# A nanobody against a winged helix-turn-helix regulator

The starting design is a nanobody that sits against a helix end, a short strand and neighbouring loops of a bacterial winged helix-turn-helix transcriptional regulator.

Target: MSEWTFLTNHARVLMQLANQSQITARDLSSLIGITERSVRSIIADLEAEGYIEKLKEGRRVNYKIHTKLPFRHPTQKDHSIEKLLKALGCKPAK

Starting design: QVQLVESGGGLVQAEGSLRLSCLVSGDIEKYYIAGWYRQAPGKQREFVARIYRDGSLYYADSVRGRFTISKDNSKKTLYLQMGSLQPEDTAVYYCRLISKGFYWGQGTQVTVSS

Here is the predicted structure of the unmutated complex.
Amino acid sequence: MSEWTFLTNHARVLMQLANQSQITARDLSSLIGITERSVRSIIADLEAEGYIEKLKEGRRVNYKIHTKLPFRHPTQKDHSIEKLLKALGCKPAK
Amino acid sequence: QVQLVESGGGLVQAEGSLRLSCLVSGDIEKYYIAGWYRQAPGKQREFVARIYRDGSLYYADSVRGRFTISKDNSKKTLYLQMGSLQPEDTAVYYCRLISKGFYWGQGTQVTVSS
């Protein structure tokens, strides 16, 4: 029997970025249990669709989350991703 | 009920400039993102620039410093000012609006000759 979980890896990456705005792809890979290549691909998807911005602060990348954006699937398009983050106790930086 | 119509594309020489316009019909007062994407032949559609509802701007690294996104709410028009154009900027440029819906324009061709 394959195990399933409620959230996609895109949601997991988003939540981790909201909790730790300077977390590395290596740390995300370890926390989520996917390859660094997959993490970078997910980050690229989030950036391309406007959910995150990369802000370079010296040698570190800081991620800004745009929490007012809607979910992408039609069944949740009337809700913002802020609702996911709040429900799971994430507190993204302003 | 929202329609996006791009214009301003064309043929331009390298190092030239071009301004794209995107006319929005319908009510857009509650949008979250207005932006531009492009698709070169044989490539995936890629992000170019966006303006968020709060006025903040974001650019792809490949166009930062050369392109400027802006909007004119009274004319319901989104603009992309493109400077220092290179052949690599050749693509169909698409306007996109995210509100309660996700909307794309039909695209406008930009061709940069060497």

Numbering runs sequentially along each chain, without an antibody scheme. The binder's Y37, R50 and Y52 hydrogen-bond to backbone within target E47–G50, Y58 lies on target E47 and E53, and R96 pairs with target E49. Binder Y32, I33, I98 and F102 gather around target L69 and P70.

All structures and binding effects here are computed, and none is measured. Each step edits the reference, meaning the best design so far.

## The P70 loop and the helix end

What do Y32V and I98W do? The variant is predicted to bind much more weakly. Both original side chains rest on target P70. Shrinking one while enlarging the other may spoil that fit, but the variant has no reliable placement to inspect.

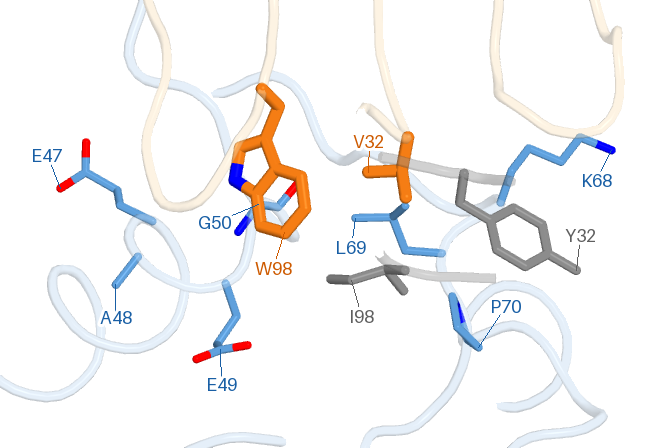
Y32V and I98W near target K68, L69 and P70, with old side chains gray, new ones orange and target residues blue. Only one of the repeated predictions is pictured each time, with dashes for its possible hydrogen bonds; the text follows the consensus of the predictions, so the two can differ.

How do I33M and G101N fare? Predicted binding tightens, and both edits enter the reference. M33 only grazes the target, while N101 adds a hydrogen bond to target K77. Binder R50 and Y52 also engage target E53, as Y58 leaves target E47. The new polar contacts may explain the gain.

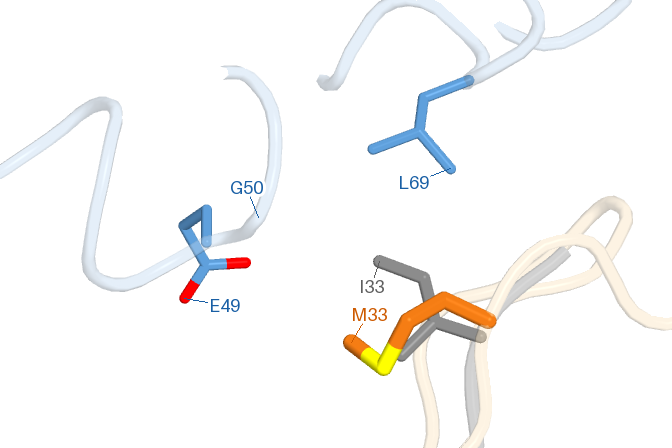
I33M beside target E49, G50 and L69.

What follows from R50S and Y58V? The design is predicted to bind far more weakly. R50 had bonded to the backbone of target E47 and A48, and Y58 had covered target E53, L55 and H66. The new pose is uncertain, but the shorter side chains probably cannot reach as far.

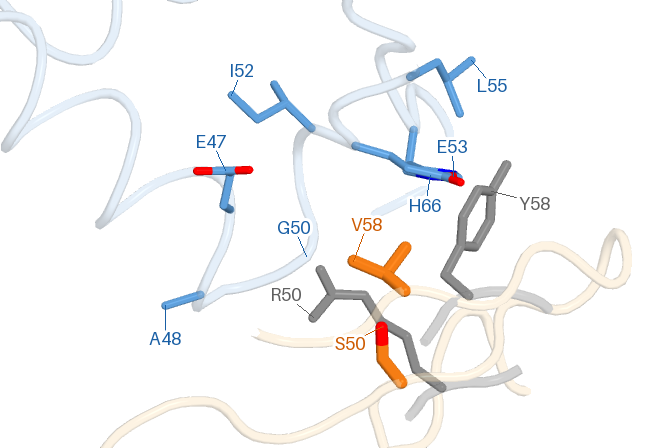
R50S and Y58V near target E47, A48, E53 and H66.

What about E29S, K100R and F102N? Predicted binding weakens. Position 29 stays off the target, and R100 brushes target K77 and D78 as lysine did. N102 gives up the ring's packing on target P70 and R72, a plausible cost, although polar bonds to target E53 also vanish.

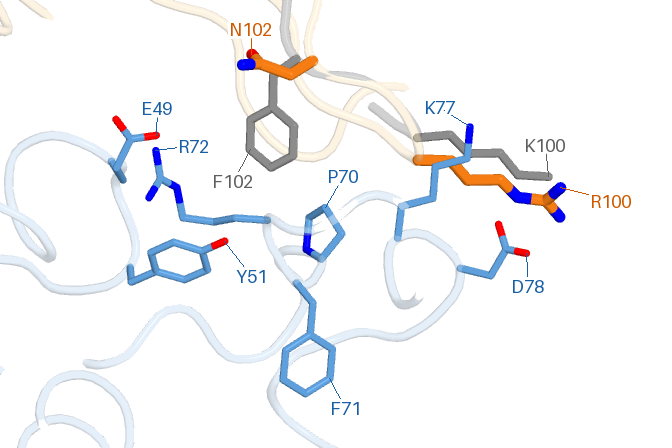
F102N and K100R near target P70, R72, K77 and D78.

## The rim of the interface

How does the design respond to I28S and L57I? It is predicted to bind more tightly and becomes the reference. Neither position holds a steady target contact before or after, so the contacts leave this unexplained.

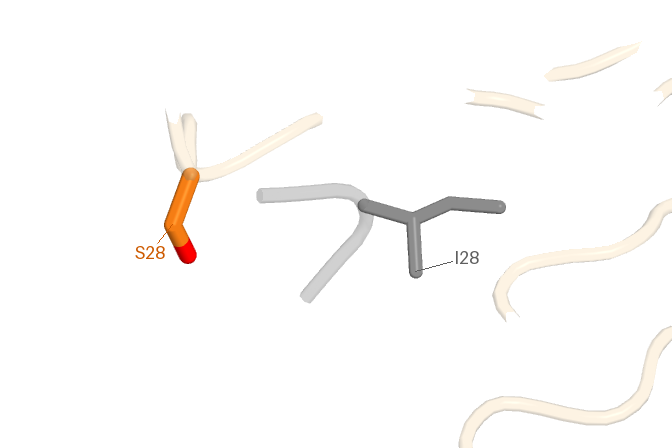
I28S, with the old binder overlaid on the new pose and no target residue close enough to draw.

What happens with Y31W and S99T? Modelled binding is tighter, and both are kept. Position 31 remains out of steady contact, and T99 skims target P70 as serine did. Again, the contacts offer no clear cause.

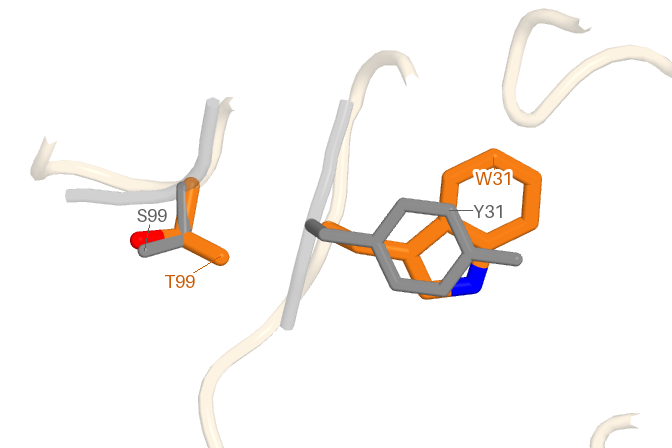
S99T and Y31W, with no target residue close enough to draw.

## The E53–H66 surface and the CDR3 contacts

What is the effect of Y52I and N101D? The variant is predicted to bind much more weakly. I52 still touches target H66 but loses tyrosine's hydrogen bonds to target G50, E53 and H66, and its packing on target L69. D101 forms a salt bridge with target K77, which apparently cannot compensate.

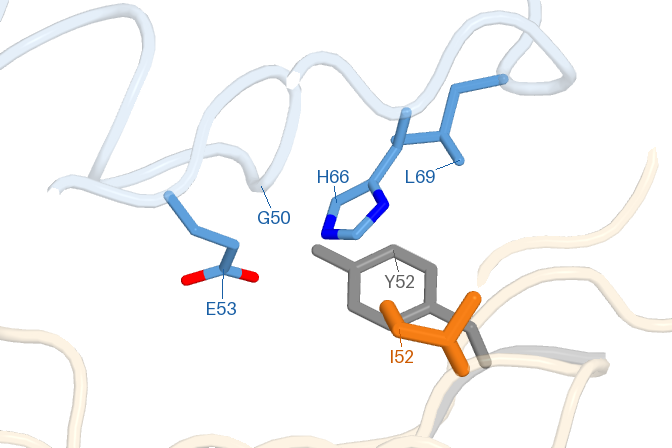
Y52I among target G50, E53, H66 and L69.

Where do Y58S, I98D and F102Y lead? Predicted binding is far weaker. S58 retains only target E53, D98 leaves target P70, and Y102 merely grazes target R72, where phenylalanine covered target E49 and P70–R72. Lost nonpolar packing around the proline is a likely contributor.

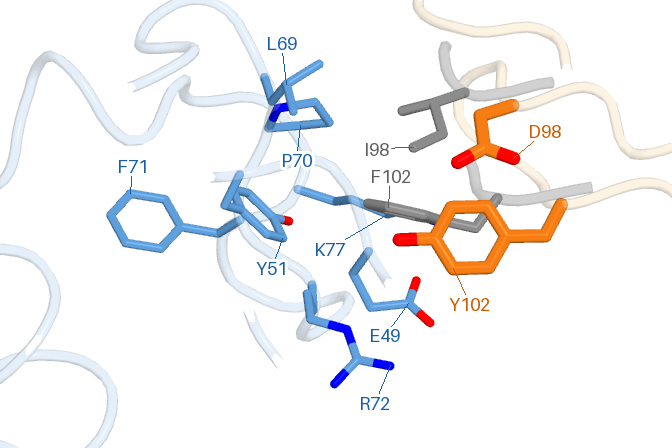
F102Y and I98D near target E49, P70, F71 and R72.

How do Y58V and F102L compare with the reference? The pair is expected to bind much more weakly. V58 loses target K64 and H66, while L102 keeps target P70 and R72 but loses E49 and F71. Polar bonds to target E53 also disappear. Leucine may cover this patch less well than a flat ring.

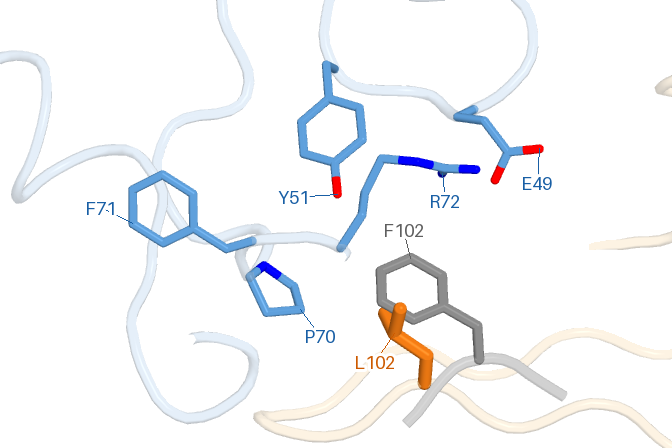
F102L beside target E49, P70, F71 and R72.

What comes of S56H, R96N and I98K? Computed binding is much weaker. H56 gains contacts with target E53, K64 and H66, but N96 loses the salt bridge to target E49. K98 still lies on target P70, bringing charge to a nonpolar contact. Either of those two changes could outweigh the added contacts.

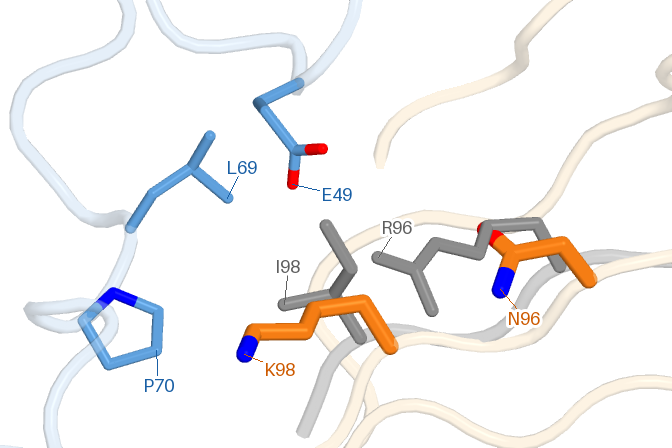
I98K and R96N near target E49, L69 and P70.

What do Y32S and Y52F change? Predicted binding is about the same, and the reference stands. S32 gives up target P70. F52 loses tyrosine's hydrogen bonds but stays against target H66 and L69, suggesting that the ring matters more than the hydroxyl. A new salt bridge from binder K100 to target D78 may also offset losses.

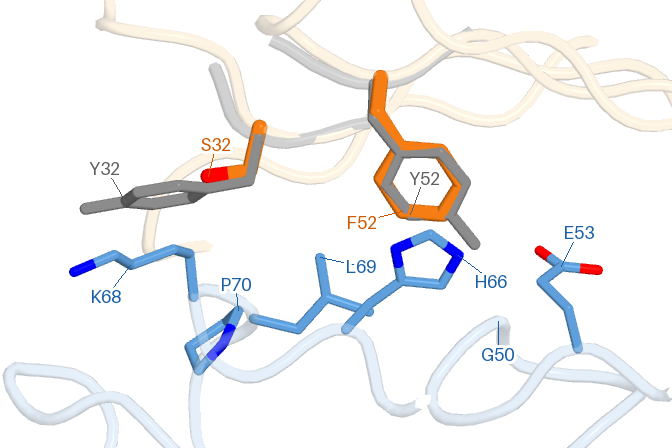
Y52F and Y32S near target G50, H66, L69 and P70.

How do D54G, Y58S and I98A turn out? The design is predicted to bind more tightly, and all three carry forward. Position 54 makes no steady contact either way. S58 and A98 only brush target E53 and P70, respectively, while binder M33 settles on target L69 and Y52 on target G50 and E53. Closer packing by these neighbours may help, despite some lost polar bonds.

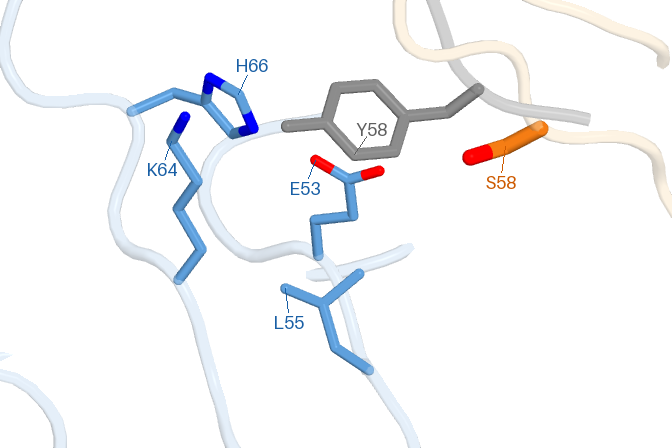
Y58S beside target E53, L55, K64 and H66.

What results from S56D and F102Y? Modelled binding is far weaker. S56 had hydrogen-bonded to target E53, and aspartate puts a negative charge beside that acid, though it pairs with target K64. Y102 keeps the ring's packing and adds a hydrogen bond to target Y51. Repulsion is a plausible cause, but the added hydroxyl cannot be excluded.

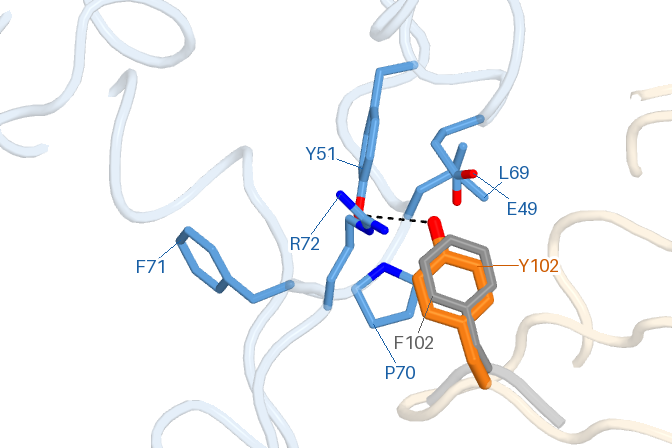
F102Y beside target Y51, P70 and R72.

## The backbone around target G50

What happens under R50L, S58Y and R96G? The variant is predicted to bind much more weakly, and its position cannot be trusted. Leucine cannot make R50's hydrogen bonds to target E47 and A48, and glycine cannot pair with target E49. Restoring Y58 does not rescue the combination.

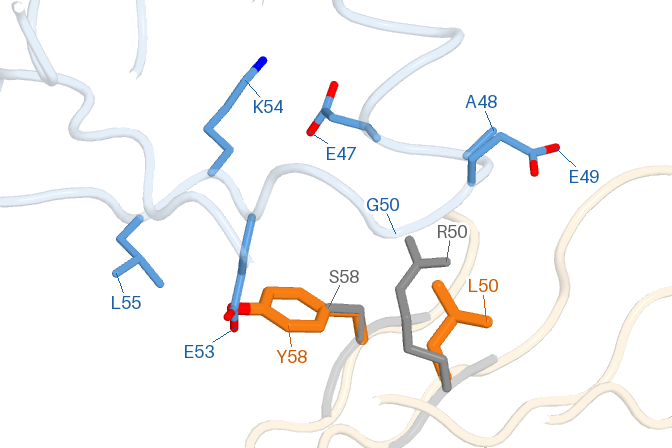
R50L and S58Y, overlaid on the earlier pose, near target E47, A48 and E53.

How about Y52R, T99D and F102R? Predicted binding weakens greatly. R52 still holds target G50 and H66, while D99 loses its light touch on target K68 and P70. R102 trades packing on target Y51, P70 and R72 for polar bonds to target E49 and Y51. Such bonds seem a poor substitute for aromatic surface.

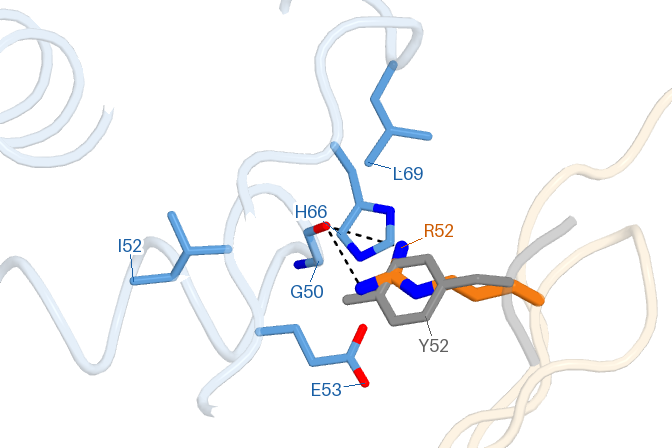
Y52R among target G50, E53, H66 and L69.

What do R50H and A98S bring? The design is expected to bind more weakly. H50 keeps the backbone bond to target A48 but loses target E47 and G50, while S98 grazes the same residues as alanine. Histidine seems to fill only part of arginine's role.

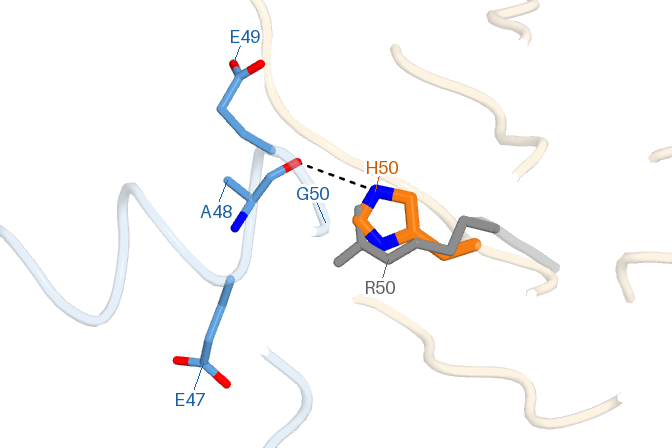
R50H beside target E47, A48, E49 and G50.

How do Y32D and Y52S perform? Predicted binding is much weaker, with no dependable pose. Y32 had rested on target K68, and Y52 on target G50, E53 and H66. Since an earlier step tolerates serine at 32, losing the ring at 52 is the likelier cause, though aspartate may contribute.

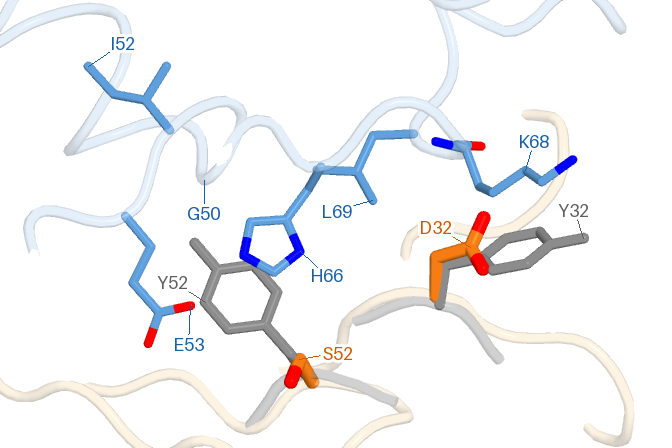
Y52S and Y32D, overlaid on the earlier pose, near target G50, E53, H66 and K68.

## The whole interface

The best design carries I28S, Y31W, I33M, D54G, L57I, Y58S, I98A, S99T and G101N. It has a confidently modelled interface and is predicted to bind much more tightly than the start.

Its sequence: QVQLVESGGGLVQAEGSLRLSCLVSGDSEKWYMAGWYRQAPGKQREFVARIYRGGSISYADSVRGRFTISKDNSKKTLYLQMGSLQPEDTAVYYCRLATKNFYWGQGTQVTVSS

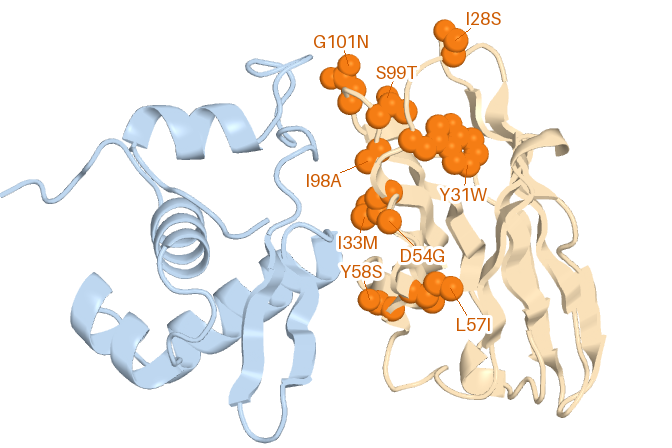
The final complex, with the target pale blue, the binder pale orange and changed side chains as orange spheres.

Because every step combines edits, preferences at single positions are inferences. The predictions favor a long hydrogen-bond donor, R50, at the target's helix end, and a positive R96 opposite target E49. They favor an aromatic ring at binder position 52 against target H66, and phenylalanine at 102 over target P70 and R72. Around this core, binder Y37 bonds to target A48, M33 lies on target L69, and the neutral polar S56 and N101 bond to target E53 and D78, respectively.

Binder positions 58 and 98 can be small, as serine and alanine together. The predictions argue against shortening either arginine, removing either core ring, adding a hydroxyl at 102, putting charge or great bulk at 98, or placing an acid beside target E53.